The target was the tyrosine recombinase XerD from the endosymbiont GvMRE of Glomus versiforme.

Target sequence: MLPFPKKQSQTITFDSFSKKRVQENVLTLTQLQALCQTPSSIHLSYRHDKLLECVLLMGFLGLRVSEAINFPWQTIPVEDKQAFLVRGKGNKQRLVFNLLNHPYIAKKAKSDPEKDKWKSISRMAVWKYLQKQSQELNLSWKITPHTLRRSFASILHYDFHLEPPAIQQLLGHSQFQTTERYLKKDTRFLLNSLQRKGFLC

Starting binder sequence: MKITPEEYFKLANEFLQESMDRELGDNEKEREEFRKMFKEENSGVDKEVEALAKKGIDVDVTEEEAKEFFRSIAYDFFN

Co-folded model of the target and the binder:
Amino acid sequence: MLPFPKKQSQTITFDSFSKKRVQENVLTLTQLQALCQTPSSIHLSYRHDKLLECVLLMGFLGLRVSEAINFPWQTIPVEDKQAFLVRGKGNKQRLVFNLLNHPYIAKKAKSDPEKDKWKSISRMAVWKYLQKQSQELNLSWKITPHTLRRSFASILHYDFHLEPPAIQQLLGHSQFQTTERYLKKDTRFLLNSLQRKGFLC
Amino acid sequence: MKITPEEYFKLANEFLQESMDRELGDNEKEREEFRKMFKEENSGVDKEVEALAKKGIDVDVTEEEAKEFFRSIAYDFFN
Repeated sequence: MLPFPKKQSQTITFDSFSKKRVQENVLTLTQLQALCQTPSSIHLSYRHDKLLECVLLMGFLGLRVSEAINFPWQTIPVEDKQAFLVRGKGNKQRLVFNLLNHPYIAKKAKSDPEKDKWKSISRMAVWKYLQKQSQELNLSWKITPHTLRRSFASILHYDFHLEPPAIQQLLGHSQFQTTERYLKKDTRFLLNSLQRKGFLC
Repeated sequence: MKITPEEYFKLANEFLQESMDRELGDNEKEREEFRKMFKEENSGVDKEVEALAKKGIDVDVTEEEAKEFFRSIAYDFFN
């Protein structure tokens, strides 16, 4: 008597995935760069500069908003590079790098940390700033701090071919499935999957 | 329309309860951890809203915007 095949539970069904998700949008690298550009004449207040800095940290280093609003710019030498130390949830630490080579971040990596105990900006202020920026980019959806983290992950994976386990470490995800969900929200996940299966050229 | 400070805190508490029920069930240890993190992460905004209450000024969000804001905070905790 032939043994019955074991019931397979490893397959992620499309229905389970789709039922848990409203389509969450991510930014392209071009959109992220546009979002993070300072208009050349706008350095008018310390508050605005801090808002833009937080957006840069979330979009180009993948930080959570809570990590960005209190970011100490602490660096640790790793070989011939400077890594940034990030304290995440549960007092866990991780190292992140200026992988997308943003010039503002590169400048800050070479500077002494600011000693000034400046006022932290609130996460609502950052959130409202991003809603305003969504309108300026003519998006039909609202950018949130978490949109920036997903965009960071998606850009590194699909544009720069970084492997998901490395992205998991950069984002500080305790579970790999969290990173996997981020990458699956990009429409390129579906398109690449259909292409691999021979449904598209 | 913009919500009052009292409406803001009411919505925040309702959101907190719903999120704990949905994500954490009866796990009281994790519920307390989530409550602490939610309160701590939002403490700066709470102080701003309290200041608005003293001045009789509404919070600069609609009810829908406040709910979207709370979802973004909770998403940071769970992801």

Every structure and binding outcome described here was predicted by computation, and none was measured.

## Mutant 1: N42→H, I73→V, N79→A

In the starting binder, N42 in helix 2 grazed the target's R123, I73 in helix 3 rested against the same arginine, and the C-terminal N79 hydrogen-bonded to the target's R181. The prediction flagged a loss of affinity, so the starting design remained the incumbent, the best design so far. The mutant could not be placed reliably on the target. Alanine cannot make a side-chain hydrogen bond, which may have mattered, but the substitutions were not separated.

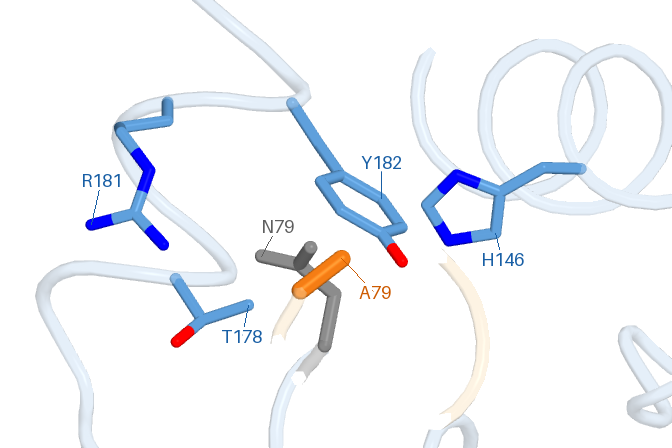
N79→A laid onto the earlier pose near the target's H146, T178, R181 and Y182, with the old side chain gray, the new one orange and target residues blue. Only one of the repeated predictions is pictured each time, with dashes for its possible hydrogen bonds; only those that persist from model to model count as bonds in the text.

## Mutant 2: E23→Y

E23, in the binder's helix 1, had no lasting contact with the target. Predicted affinity improved, and this mutant became the incumbent. Y23 lay against L2 and K6 of the target's N-terminal tail and hydrogen-bonded to the L2 backbone. The pose moved, bringing the binder's Y75 against the target's F4 and adding hydrogen bonds from the binder's E41 and N79 to the target's S66 and Y182, respectively. Tyrosine probably suited the tail by offering both a broad nonpolar face and a hydroxyl.

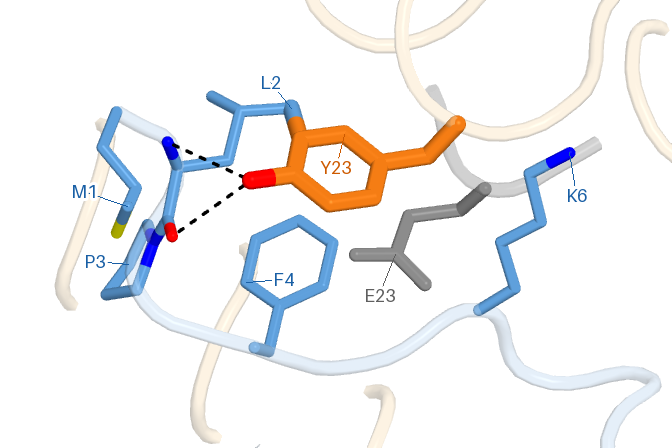
E23→Y beside the target's M1, L2, P3, F4 and K6.

## Mutant 3: D76→N

D76, in the binder's helix 3, formed a salt bridge with the target's R123. With asparagine in its place, predicted affinity fell sharply, and the substitution was dropped. No trustworthy pose emerged. Asparagine has nearly the shape of aspartate but no charge, so the negative charge was probably what this site needed.

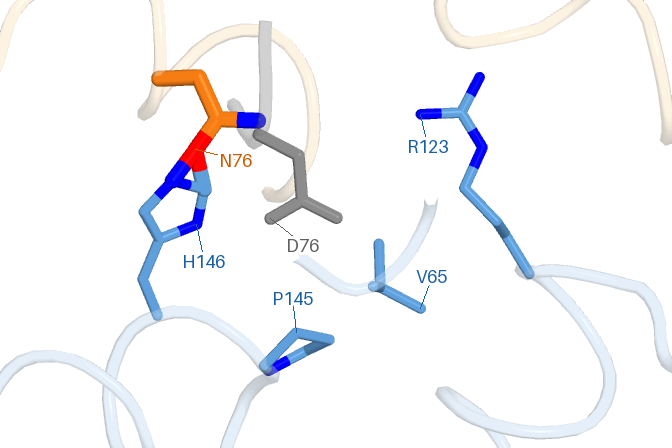
D76→N near the target's V65, R123, P145 and H146.

## Mutant 4: F15→E

F15, in the binder's helix 1, made no persistent target contact. This mutant was predicted to be a far worse binder than the incumbent and was set aside. Its position on the target was uncertain, and no lost contact explained the result. The phenylalanine may have supported the binder's own core, where a charge would be costly.

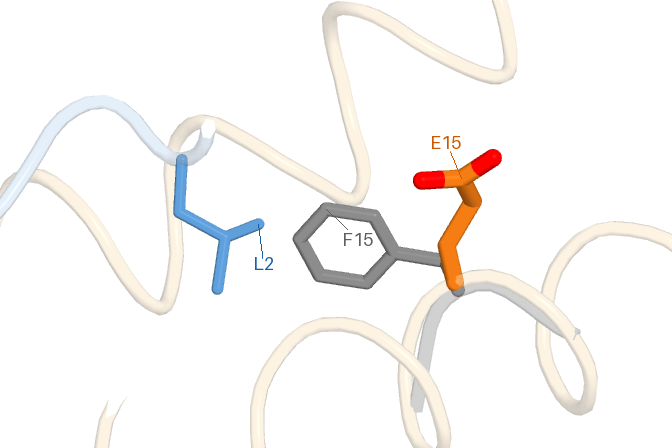
F15→E laid onto the earlier pose, with the target's L2.

## Mutant 5: F15→D

The same binder phenylalanine, with no regular partner on the target, was replaced by the shorter acidic residue. Binding was expected to weaken greatly, and F15 stayed. Again the model could not settle on a pose. The similar results with both acids fitted a structural role for F15, although neither demonstrated it.

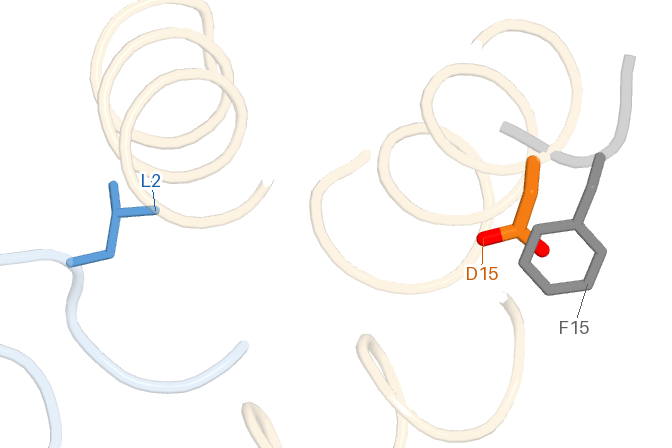
F15→D with the target's L2.

## Mutant 6: E68→G

E68, in the binder's helix 3, lay against the target's W127 and formed a salt bridge with its K142. The model flagged a loss of affinity, and the incumbent stood. G68 only brushed W127, and the pose shifted, separating the binder's E41, Y75 and F77 from the target's S66, F4 and K89, respectively. Glutamate had apparently done double duty, covering the ring with its carbon chain while its tip met the lysine. Glycine also tends to loosen helices.

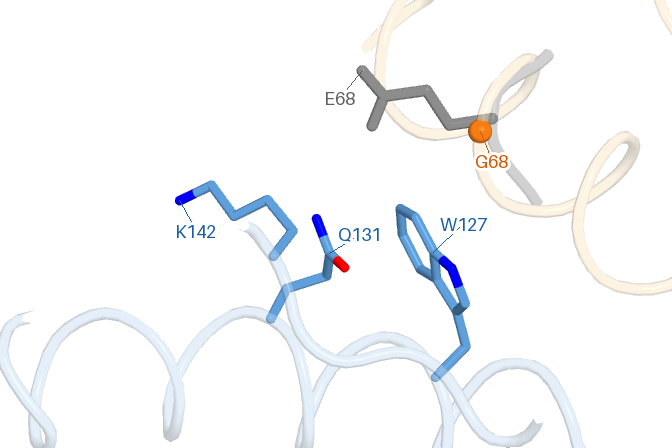
E68→G near the target's W127, Q131 and K142.

## Mutant 7: E65→T

E65, earlier in the binder's helix 3, also leaned on the target's W127. Computed affinity worsened markedly, so E65 was retained. The mutant had no dependable pose. Threonine is short, branched and uncharged, and may have lacked both the reach to the tryptophan and a charge suited to the neighbouring target residue, K128.

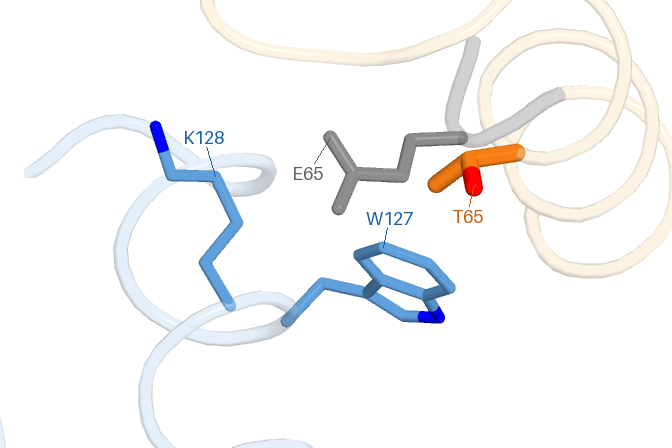
E65→T beside the target's W127 and K128.

## Mutant 8: N42→Y, A74→Y, N79→Q

The binder's N42 grazed the target's R123, and its A74 sat against the target's F4. Binder N79 touched the target's H146 and hydrogen-bonded to its H173, R181 and Y182. With these substitutions in the binder, predicted affinity fell, and none was kept. Y42 found no stable partner, Y74 scarcely reached F4, and Q79 retained only the H146 contact. In the altered pose, the binder's D76 lost its salt bridge to R123 and its Y75 left F4. The larger side chains may have displaced helix 3, though no single one could be blamed.

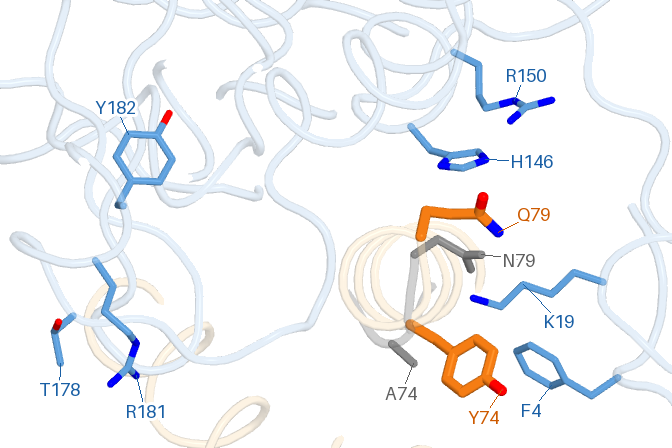
N79→Q and A74→Y among the target's F4, K19, H146, R150, T178, R181 and Y182.

## Mutant 9: Y23→L, D60→A, E65→L

The binder's Y23 held the target's L2 and K6, and its E65 rested on the target's W127. D60, in the loop before helix 3, made a salt bridge and a backbone hydrogen bond with the target's K128. The mutant was modelled as a far worse binder than the incumbent and was discarded. No convincing arrangement was found. Removing a hydroxyl and two acids that faced a basic target could have hurt at any of these positions.

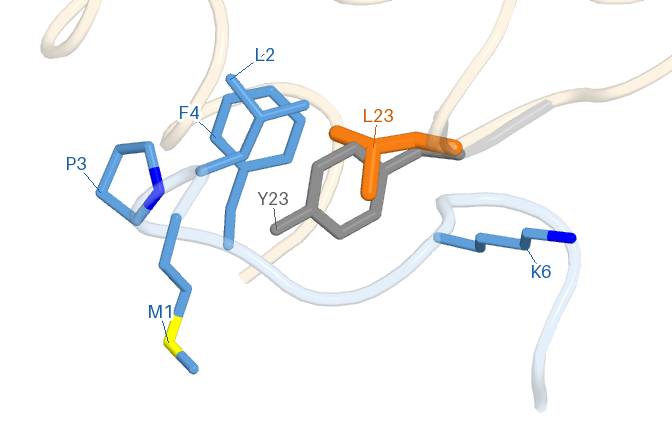
Y23→L laid onto the earlier pose beside the target's M1, L2, P3, F4 and K6.

## Mutant 10: E41→Y, D60→W, F78→W

E41, in the binder's helix 2, formed a salt bridge with the target's R123 and hydrogen-bonded to its S66. Binder D60 paired with the target's K128, and binder F78 touched the target's F4. Association with the target was expected to weaken, leaving the incumbent in place. The pose was unresolved. Aromatic rings cannot replace salt bridges, and their bulk may have added to the cost.

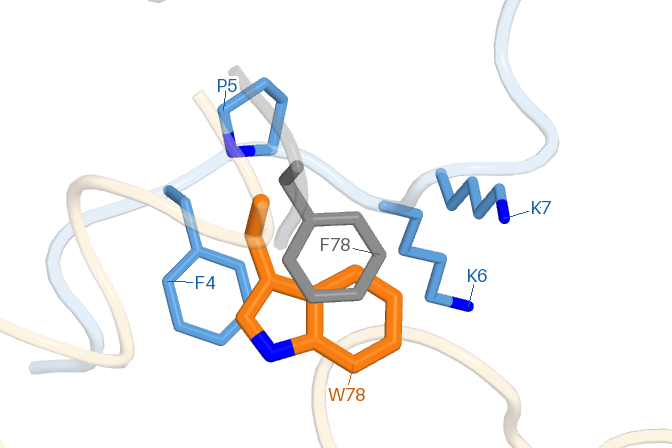
F78→W laid onto the earlier pose near the target's F4, P5, K6 and K7.

## Mutant 11: E30→D, V45→F, F78→I

In the binder's helix 2, E30 had no steady partner and V45 touched the target's M124, while F78 in helix 3 met the target's F4. The prediction indicated little change in affinity, and the incumbent was kept. D30 stayed out of contact, while F45 and I78 preserved the old nonpolar contacts, suggesting some tolerance for size. However, the binder's E41 and E48 lost their hydrogen bonds to the target's S66 and S122, and its Y75 left F4, so gains and losses may have cancelled.

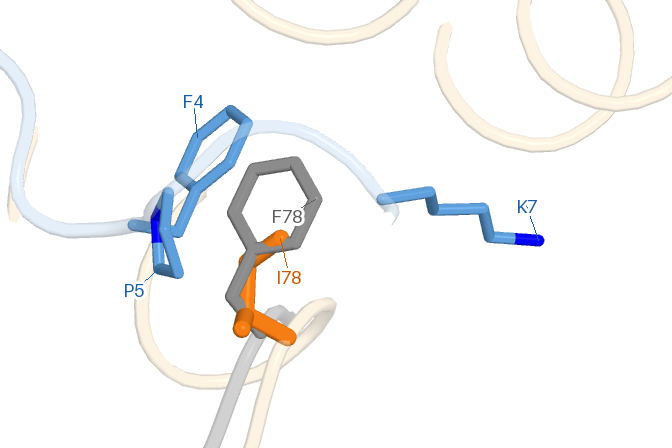
F78→I near the target's F4, P5 and K7.

## Mutant 12: I73→V

The binder's I73, lying against the target's R123, was now changed alone. Predicted affinity improved, making this the incumbent. V73 kept the arginine contact, and the binder's Y23 gained one with the target's F4. The slightly smaller side chain may have let helix 3 seat better, though the contacts gave little explanation. The result pointed toward N42→H or N79→A as the trouble in mutant 1, with the caveat that it had lacked Y23.

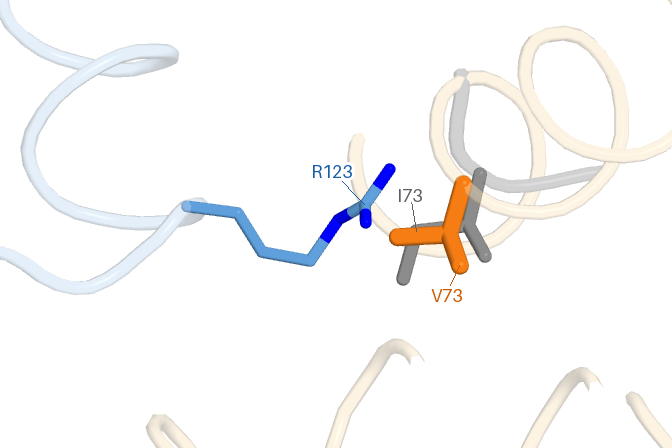
I73→V beside the target's R123.

## Mutant 13: A12→K, S72→D, N79→D

The binder's A12, in helix 1, was out of contact, and S72 in helix 3 only skimmed the target's W127, T144, P145 and H146. Binder N79 now made backbone hydrogen bonds with the target's R149 and H173. With these substitutions, predicted affinity rose, and all were carried forward.

K12 found no steady partner. D72 formed a salt bridge with the target's R123, lay against W127 and hydrogen-bonded to H146. D79 formed a salt bridge with the target's R149 and hydrogen-bonded to K89, H146, H173 and Y182. The binder's D76 also gained hydrogen bonds to K89 and H146, while its F77 lost one to K89. Short acids plausibly suited this arginine- and histidine-rich surface, but neither aspartate was tested alone.

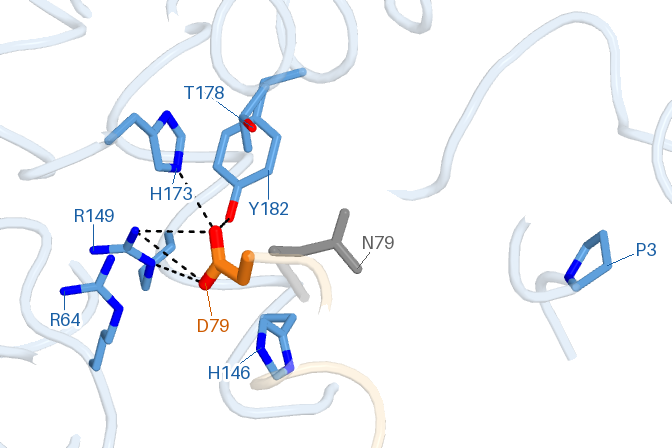
N79→D among the target's P3, R64, H146, R149, H173, T178 and Y182.

## Mutant 14: D60→S, E65→F, F69→L

The binder's D60 and E65 both engaged the target's K128, E65 through a salt bridge while also touching W127. F69, in helix 3, covered the target's R123, M124 and W127. This mutant was predicted to bind far worse than the incumbent and was not kept. It could not be positioned with any certainty. As with leucine in mutant 9, a nonpolar residue at 65 did not rescue a design stripped of these acids, and L69 may also have underfilled the phenylalanine's site.

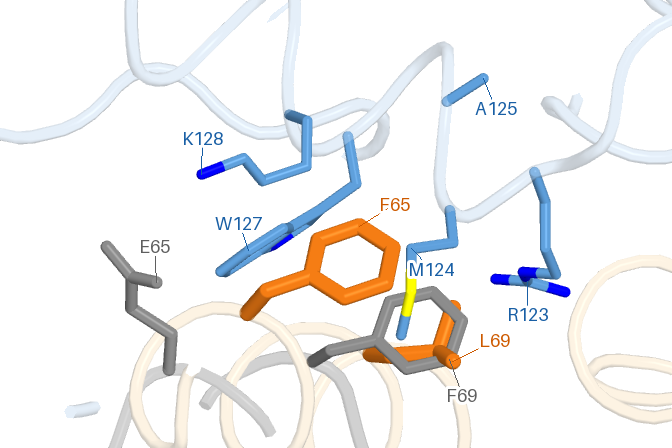
E65→F and F69→L laid onto the earlier pose near the target's R123, M124, A125, W127 and K128.

## Mutant 15: E14→A, G44→K, V61→L

The binder's E14 in helix 1 and G44 in helix 2 had no lasting target contacts, while V61 in the loop touched the target's M124 and K128. Binding was expected to strengthen, and the mutant became the incumbent. A14 remained out of contact, K44 stretched along the target's S120, I121 and S122, and L61 kept the valine's partners. The binder's D72 gained contact with the target's P145, and its F77 recovered the backbone hydrogen bond to K89. Added contact surface and a steadier helix without glycine were both plausible causes, but credit could not be assigned.

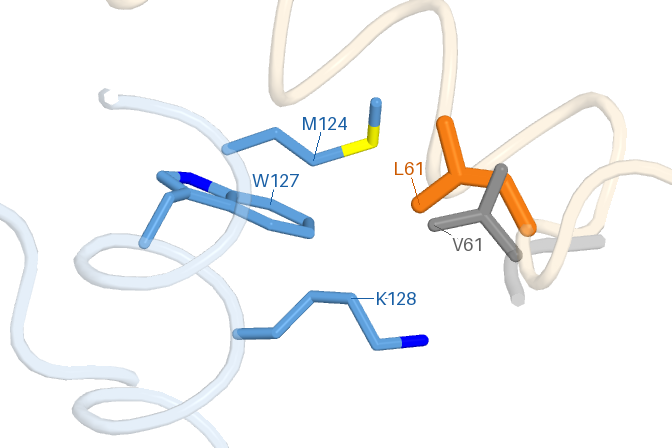
V61→L beside the target's M124, W127 and K128.

## Mutant 16: N13→D, M20→L, R22→K

These binder residues all lay in helix 1, and none touched the target consistently. The model flagged a large loss of affinity, and the incumbent stood. No reliable complex was obtained. Interface contacts did not explain this, and the conservative-looking substitutions may instead have disturbed the binder's fold.

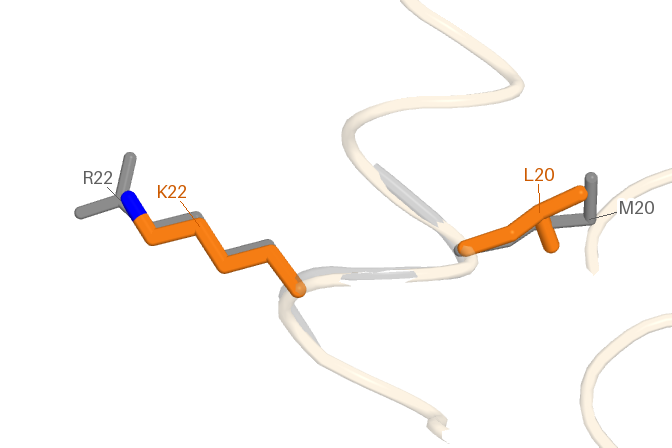
R22→K and M20→L laid onto the earlier pose, with no target residue close enough to draw.

## Mutant 17: E48→Y, F69→Y, V73→K

E48, in the binder's helix 2, hydrogen-bonded to the target's S122. Binder F69 covered the target's R123, M124 and W127, and binder V73 touched R123. Computed affinity worsened greatly, and the substitutions were dropped. The pose was left undetermined. K73 would have brought a positive charge next to R123, and Y69 a hydroxyl into a largely nonpolar contact, but either explanation remained conjecture.

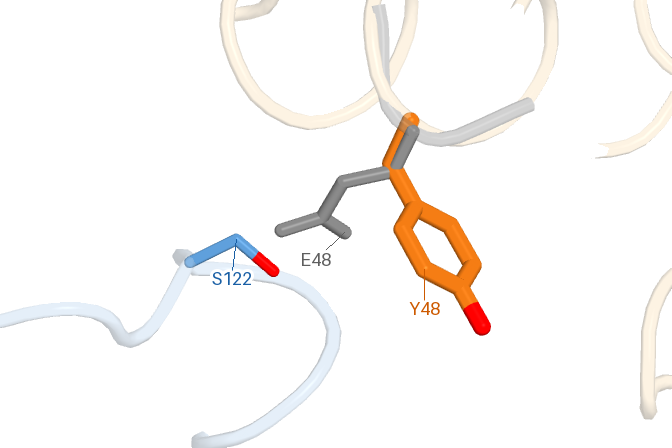
E48→Y laid onto the earlier pose beside the target's S122.

## The overall best design

Mutant 15 was the best design, carrying A12→K, E14→A, E23→Y, G44→K, V61→L, S72→D, I73→V and N79→D. It was predicted to bind far better than the starting design, and its interface was modelled with confidence.

Final binder sequence: MKITPEEYFKLKNAFLQESMDRYLGDNEKEREEFRKMFKEENSKVDKEVEALAKKGIDVDLTEEEAKEFFRDVAYDFFD

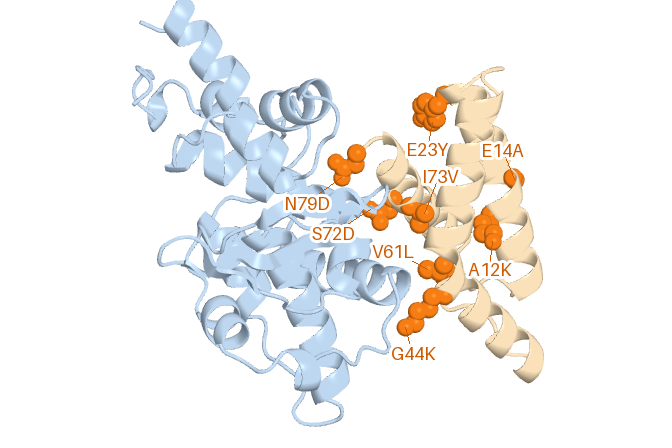
The final complex, with the target pale blue, the binder pale orange and the side chains that differ from the start as orange spheres.

## What the predictions favored

The predictions favored nonpolar contacts on the target's R123–K128 helix, surrounded by acids. On the binder, F69 covered the centre, with V45 and L61 on the target's M124 and a small V73 beside its R123. Binder E65 and E68 lay along the target's W127, with E68 also reaching K142. The binder's E41, D72 and D76 paired with the target's R123, D60 with its K128, and D79 with its R149 and nearby histidines. At the edge, binder K44 and E48 met the target's S120–S122 loop.

Single substitutions gave the firmest support, favoring a negative charge at binder position 76, glutamates at 65 and 68, valine at 73 and tyrosine at 23, although Y23's contacts with the target's tail were not part of the final modelled interface. The predictions argued against removing interface acids or putting an acid at 15 and, less directly, against replacing F69 or placing a positive charge at 73. They also favored caution in helix 1, where even residues with no steady target contact could not be changed freely.